# Binder edits at a helix and hydrophobic pocket of a Vagococcus N-acetyltransferase

This site on a Vagococcus N-acetyltransferase posed a mixed chemical problem: a binder had to cover leucine, methionine and aromatic side chains while accommodating the lysines and aspartates beside them.

Target sequence: MTSTTINLRKITHNDHSFIKKLLTNPNLMMTGWGKIFTEDDVHLWINKILTGYQQDGFSYFLVSSAISEPIGIAGLISTTIQGQDYVEVAYIIDEPFQGKGIATIVVKQLITEAFTTYNLSELAIQCALHHTASQRVAQKCGARFAFNYERSQHDQLVPYHVYLIHPVKLKR

Starting minibinder, 65 residues: MTPIERAKQLLADPNAILELFLFMVENGAFRDERAAERAGAQLTPEERRKFEEFRRDYQHVYDLS

This is the structural model for those sequences.
């Protein structure tokens, strides 16, 4: 059995159709986000992602297969949680590719990039309280639960778990 | 042009939706209420009302991180 190769690259405006497919899909967006994006929202969001590359050197990336088939989006996002700055790992995997361990592979690649290429010392993963799949991914990637908070989201308070990840100590 | 002068210019143009959104992203106005308050500190009450309305209307786009 051959393993699946996953590639990450910067998003461009040429990715608009695929990103629109993801962000307007109720099966993907209602479970985690709780709202579907409009066409105008997608346009604004892509421009936000492009700004992130200029400001941080990272943001969301396009996730693709070895044959350049789009799988999803995933990245490192500067964010604020309860007044503290974090860099979080975030991802959306398209429905046909779910349940195959791809999210864990992608998150591990992003963790490696964060601690080596970007020289970060801590990452966060935010999961809505009842998202067991995203919590399992965080745990498989070595993240440890740190705290809960309630997030205002679409006129509702939504409880979130925050997991933290730190570099592994080097053994001598 | 200073960030406050840029904000006033963008608030005056009803068609500058993307530009105002990106201004707020770049200046941290969506990140937390303190950053939004600093970004709006030198605006007139009318400009501040427009700024906060825009922030409220587009916060959901920013929040998908």
């Amino acid at each position: 059995m051959t393993s699946t190769t996953i590639n990450l690259r910067k998003i461009t405006h040429n990715d608009h159709s695929f990103i629109k497919k993801l962000l307007t899909n109720p099966n993907l967006m209602m479970t985690g986000w709780g709202k579907i994006f409009t066409e105008d929202d997608v346009h604004l969001w892509i421009n936000k992602i492009l700004t992130g590359y200029q400001q941080d050197g990272f943001s969301y990336f396009l996730v693709s297969s070895a044959i350049s088939e789009p799988i999803g989006i995933a990245g490192l996002i500067s964010t604020t949680i309860q007044g503290q700055d974090y860099v979080e790992v975030a991802y959306i995997i398209d429905e046909p590719f779910q349940g195959k361990g791809i999210a864990t592979i992608v998150v591990k690649q992003l963790i490696t990039e964060a601690f080596t290429t970007y020289n970060l010392s801590e990452l966060a993963i935010q999961c809505a309280l009842h998202h067991t799949a995203s919590q399992r991914v965080a745990q498989k990637c070595g993240a440890r639960f740190a705290f809960n908070y309630e997030r205002s989201q679409h006129d509702q308070l939504v409880p979130y778990h925050v997991y933290l990840i730190h570099p592994v100590k080097l053994k001598r | 042009m200073t960030p406050i002068e840029r904000a006033k210019q963008l608030l005056a143009d009803p068609n500058a939706i993307l530009e105002l959104f990106l201004f707020m992203v770049e200046n941290g106005a969506f990140r937390d209420e303190r950053a939004a308050e600093r970004a709006g500190a030198q605006l007139t009450p009318e400009e501040r009302r427009k700024f906060e309305e825009f922030r409220r209307d587009y916060q959901h786009v920013y929040d998908l991180s």

All structures and effects were computed rather than measured, with each outcome resting on a prediction model's rating of the interface.

Initially, binder helix 2 lay along the target helix bearing L44, N47 and K48. Binder helix 4 met target D41 and W45, and the tail reached a pocket lined by target L23, M29 and F37.

## E26Y/Y58Q/V61F

Binder E26 touched target T51 and Q55, Y58 touched target L44, and V61 sat against target D41, L44 and W45. Predicted binding was greatly reduced, with no reliable pose. Phenylalanine may have overfilled the valine's space.

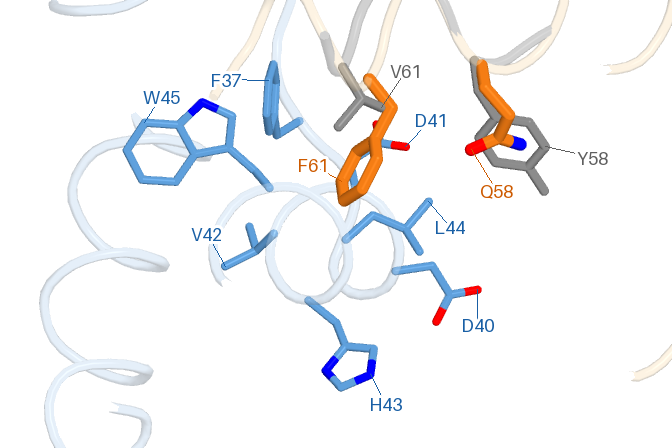
V61F/Y58Q overlaid on the starting pose near target D41, L44 and W45, with old side chains gray, new ones orange and target residues blue. These views use one predicted model apiece and draw its polar contacts as dashes; the text counts only contacts that most of the models share.

## V25Q/D63I

Binder V25 leaned on target K48, while D63 touched target W33 and made a backbone hydrogen bond to target R151. The mutant was far inferior by the score and could not be placed confidently, leaving the cause unresolved.

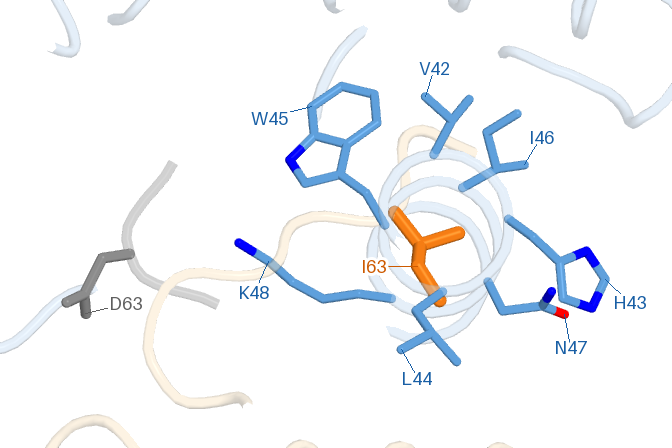
D63I overlaid on the starting pose, with target L44, W45 and K48.

## L22E/S65L

Binder L22 contacted target N47, and terminal S65 hydrogen-bonded to target Y60 and E88. The pair was computed to be strongly unfavorable. No dependable pose emerged; adding charge to the helix face or removing the serine hydroxyl might have contributed.

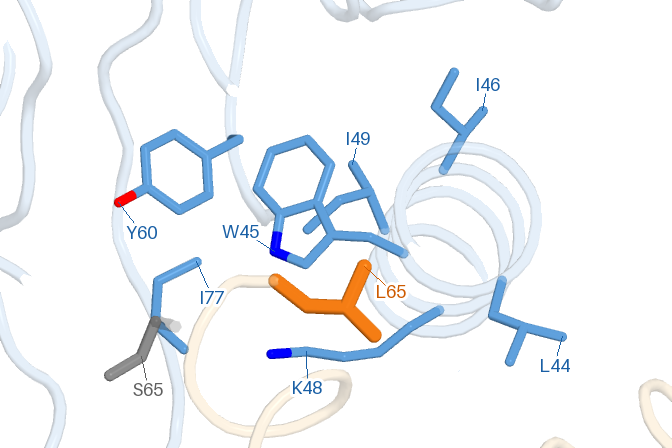
S65L overlaid on the starting pose near target Y60 and I77.

## V25M/H60I/S65D

Binder V25 touched target K48, while H60 and S65 hydrogen-bonded to target D41 and E88, respectively. The modelled interface deteriorated sharply, and its geometry became uncertain. The new aspartate may have repelled target E88.

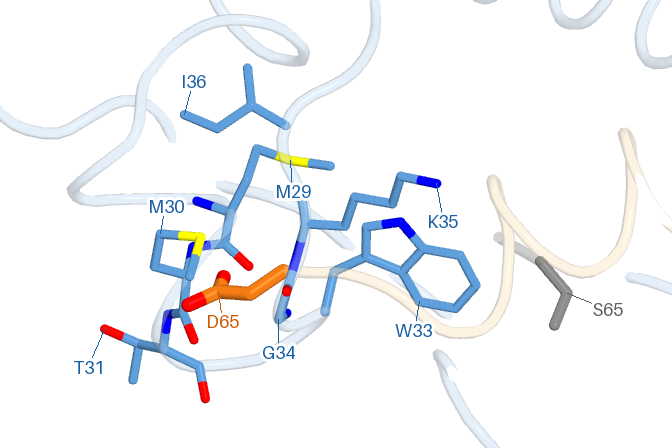
S65D overlaid on the starting pose, with target M29, M30 and W33.

## R31N/V61Y

Binder loop residue R31 grazed target T80, and V61 nestled among target D41, L44 and W45. These edits were predicted to destabilize the complex severely, leaving no trustworthy pose. An aromatic ring at binder position 61 again seemed too bulky, although neither mutant isolated it.

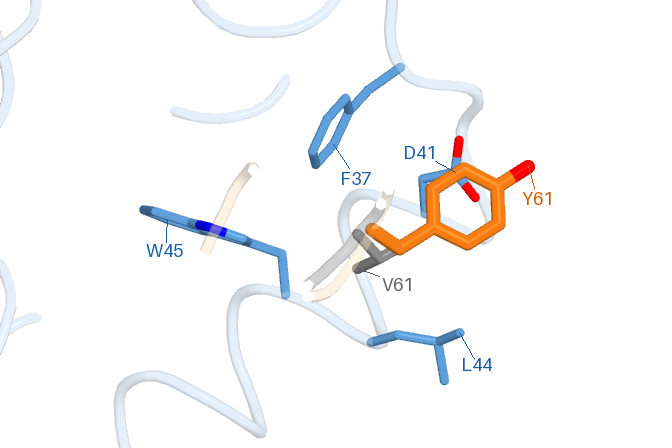
V61Y overlaid on the starting pose near target F37, D41, L44 and W45.

## F21L/L22R/L64P

Binder F21 covered target L44 and K48, L22 met target N47, and L64 occupied the pocket, with backbone hydrogen bonds to target W45 and K48. Predicted binding fell steeply, and placement was unreliable. Proline could have distorted the tail, while the helix edits could have weakened packing.

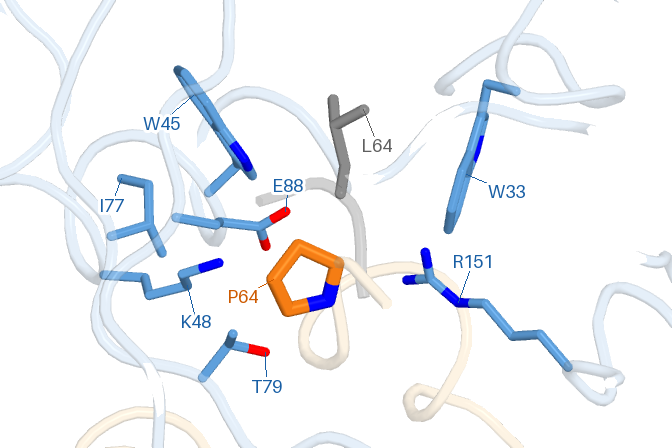
L64P overlaid on the starting pose near target W33, W45 and K48.

## I17W/H60Q/D63Q

Binder I17 brushed target L44, H60 met target K35 and D41, and D63 met target W33 and R151. This mutant scored far below the incumbent. Without a credible pose, contacts could not explain why.

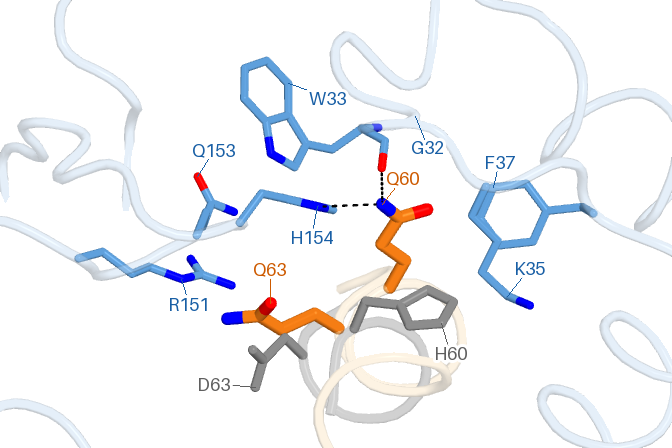
H60Q/D63Q with target W33, K35 and R151.

## L18F/E26M

On binder helix 2, L18 rested on target L44 and N47, while E26 touched target T51 and made a backbone hydrogen bond to target Q55. The modelled interface deteriorated greatly. Binder F18 kept both partners, but M26 only skimmed its own, suggesting a looser hold at that end of the helix.

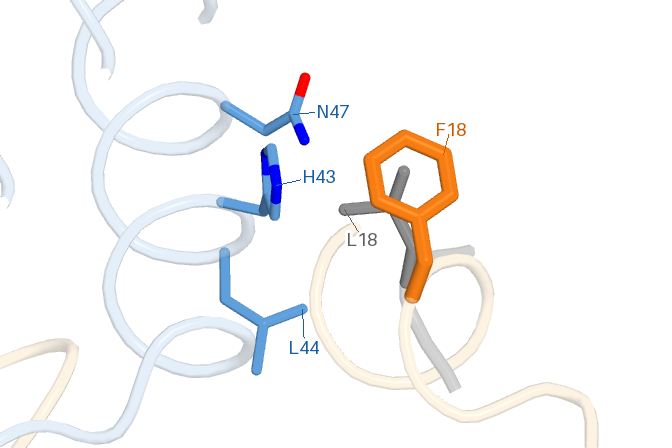
L18F beside target H43, L44 and N47.

## T44S/H60F

Binder loop residue T44 had no lasting target contact; H60 touched target K35 and hydrogen-bonded to target D41. Predicted binding improved, and this mutant became the incumbent.

Binder F60 gave up the hydrogen bond but added packing against target W33 and F37, while S44 stayed off the interface. Nonpolar contact with these aromatics probably outweighed the lost bond and some lost packing elsewhere, though the edits were not separated.

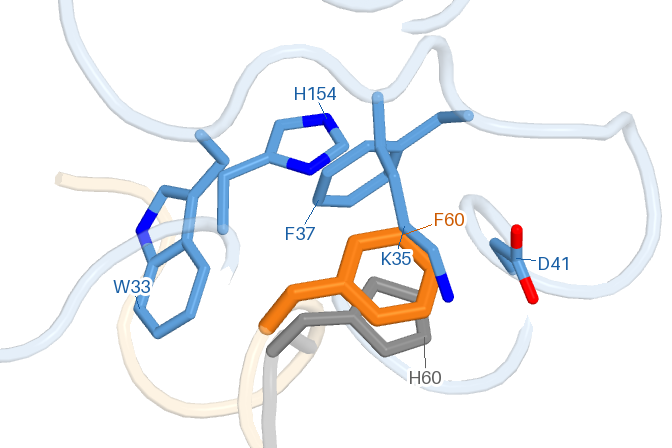
H60F among target W33, K35, F37 and D41.

## L18P/Q59I/D63E/L64Y

Binder L18 touched target L44 and N47, Q59 had no steady partner, D63 touched target W33, and L64 filled the pocket. The combination was computed to be highly unfavorable.

Binder P18 and L22 both lost target N47, consistent with proline disturbing helix 2. Binder Y64 remained at the pocket but lost target W45 and Y60, perhaps fitting it poorly.

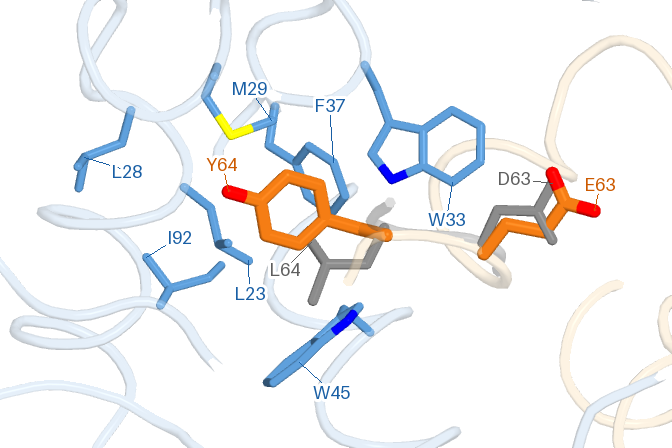
L64Y/D63E with target L23, M29, W33 and F37.

## L18W/F21S/R31K/Y58M

Binder L18, F21 and Y58 surrounded target L44, while R31 hydrogen-bonded to target T79 and T80 and formed a salt bridge with target D85. Predicted binding was drastically reduced, with no settled pose. Reshaping so much of the cover over target L44 plausibly disrupted its hydrophobic packing.

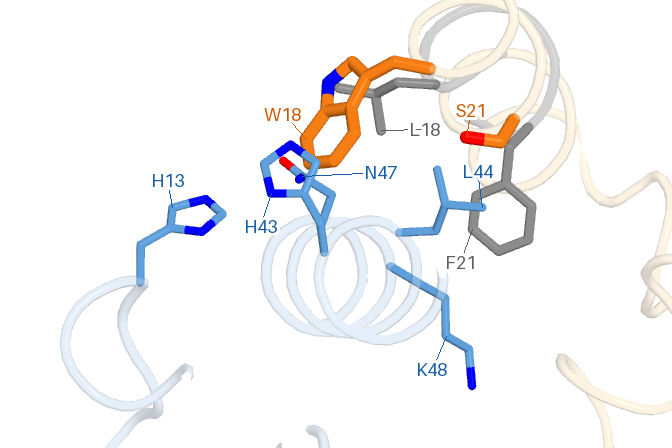
L18W/F21S overlaid on the incumbent's pose near target L44, N47 and K48.

## E26Y/Y62K/S65M

Binder E26 lightly touched target T51 and Q55, Y62 held target K48 through packing and a backbone hydrogen bond, and S65 grazed target R151. The mutant was much inferior by the score, and its placement was uncertain. A lysine beside target K48 may have introduced repulsion.

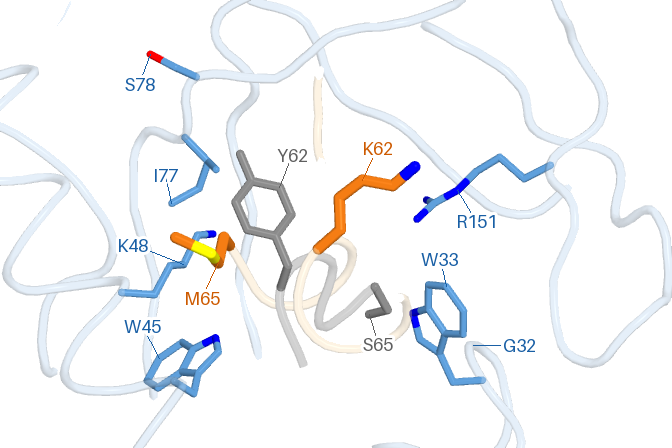
S65M/Y62K overlaid on the incumbent's pose near target K48 and R151.

## E19P/F23V/A29L/L64A

Binder E19, F23 and A29 lacked steady target contacts, whereas L64 touched target L23, M29, F37, W45, Y60 and I92. The edits were predicted to stabilize the complex, and all were carried forward.

Binder A64 packed only against target F37 but made a backbone hydrogen bond to target W45; the other new residues stayed off the interface. Binder E26 regained its backbone bond to target Q55, while R31 lost its salt bridge. A smaller side chain may have let the tail settle, though the other edits could have acted through the binder's fold.

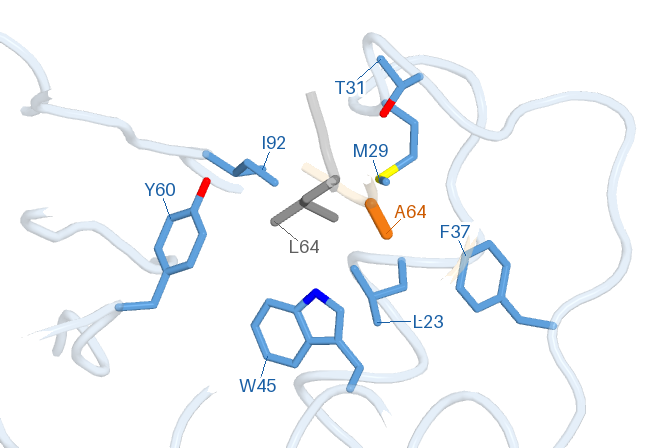
L64A among target L23, M29, F37 and W45.

## L18K/V25L/F60Y/A64V

Binder L18 met target L44 and N47, V25 met target K48 and T51, and F60 and A64 both touched target F37. The modelled interface deteriorated severely.

The new tyrosine hydrogen-bonded to target D41, and the valine added packing on target W45. However, binder K18 lost target N47, I17 lost target L44, and F21 lost target K48. Weakening helix 2's nonpolar face likely outweighed the gains.

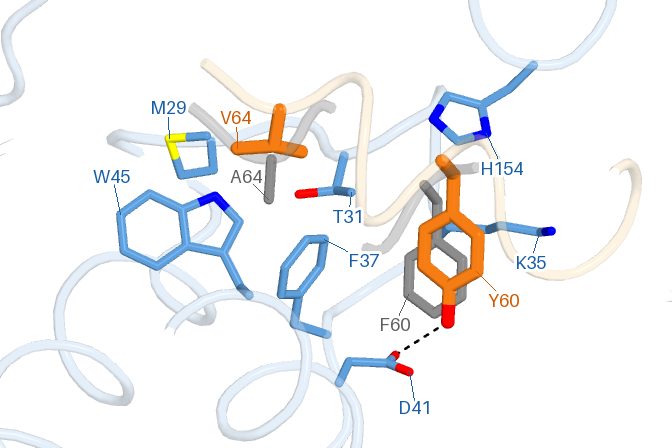
A64V/F60Y with target K35, F37, D41 and W45.

## Y62D/S65I

Binder Y62 lay against target K48, while S65 touched target Y60 and shared a backbone hydrogen bond with target M30. Predicted binding was reduced.

Binder D62 formed a salt bridge with target K48, and I65 entered the pocket. Losing the tyrosine's packing and the bonds to target M30 and Q55 may have cost more, especially as binder R31 now approached the like charge of target K48.

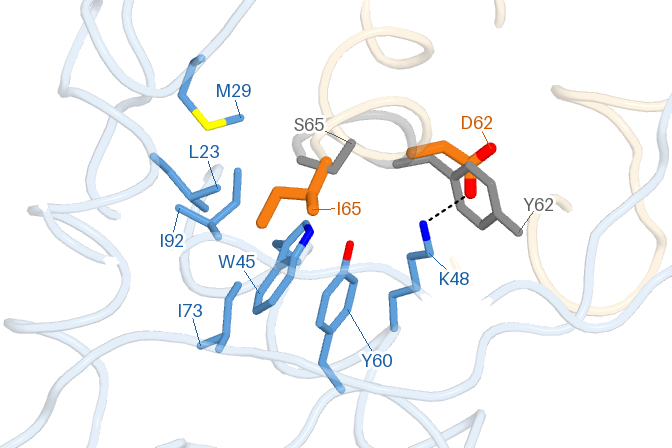
S65I/Y62D with target L23, W45, K48 and Y60.

## R31K/F60M/Y62W

Binder R31 touched target T79, F60 touched target K35 and F37, and Y62 touched target K48. The set was computed to be very unfavorable. Binder K31 and W62 kept those partners, whereas M60 exchanged target F37 for W33. Lost ring packing may have mattered, but the contacts hardly explained so large a drop.

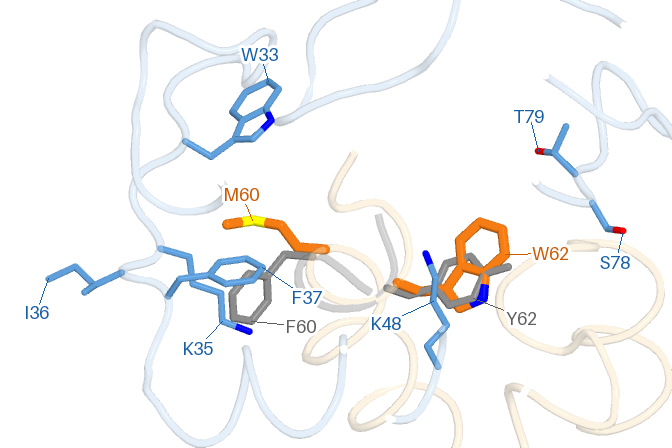
F60M/Y62W with target W33, K35, F37 and K48.

## A36S/E52L/S65G

Binder A36 and E52, on helices 3 and 4, had no stable target partners; S65 contacted target M30 and Y60. This mutant was superior by the score and became the incumbent.

Binder G65 made a backbone hydrogen bond to target Y60, while S36 and L52 remained off the interface. Glycine's flexibility may have suited the terminus, although indirect effects of the helix edits could not be excluded.

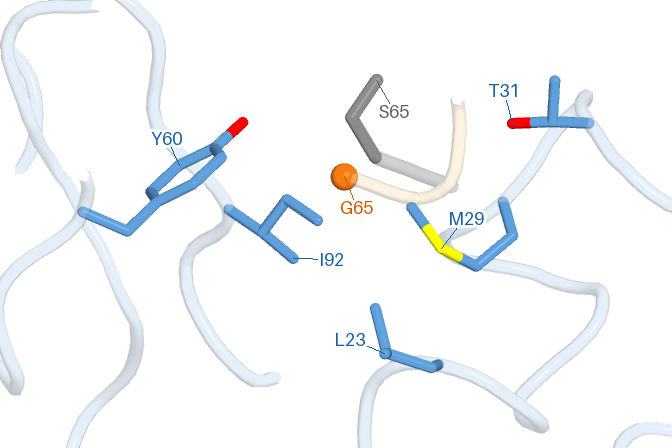
S65G near target M29, T31 and Y60.

## F60H/A64L

These edits restored starting residues where binder F60 touched target K35 and F37, and A64 touched target L23 and F37. Together they were predicted to destabilize the complex.

Binder H60 recovered its hydrogen bond to target D41, and L64 packed more widely, but G65's backbone bond shifted from target Y60 to K48. The result supported the phenylalanine and alanine as a pair, possibly because they positioned the tail better.

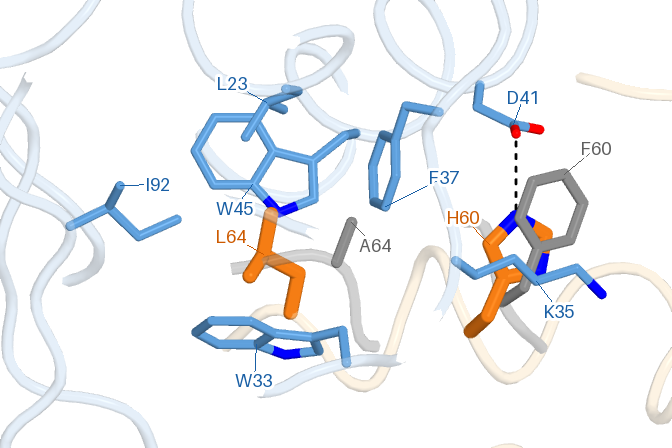
A64L/F60H with target L23, F37, D41 and W45.

## The accumulated edits and what the predictions favored

The best design carried E19P/F23V/A29L/A36S/T44S/E52L/H60F/L64A/S65G. It was far superior to the start by the score, with a confidently predicted interface.

Final sequence: MTPIERAKQLLADPNAILPLFLVMVENGLFRDERASERAGAQLSPEERRKFLEFRRDYQFVYDAG

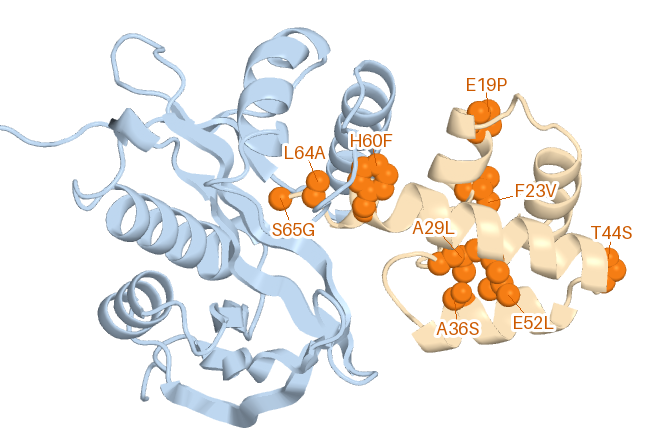
The final complex, with the target pale blue, the binder pale orange and side chains changed from the start as orange spheres.

The predictions favored a largely nonpolar face along target L44, W45, N47 and K48, supplied by binder I17, L18, F21, L22, V25, Y58 and a compact V61. Binder Y62 covered target K48, E26 bonded through its backbone to target Q55, and R31 engaged target T79 and T80. Near the pocket, they favored phenylalanine at binder position 60 against target K35 and F37, and small residues at 64 and 65 making backbone hydrogen bonds to target W45 and Y60.

They disfavored mutants with aromatics at binder position 61, charge at 18, 22 or 62, proline at 18 or 64, or larger side chains at the terminus. Added pocket contacts or salt bridges did not ensure better predicted binding. Because every mutant combined edits, each positional preference remained an inference.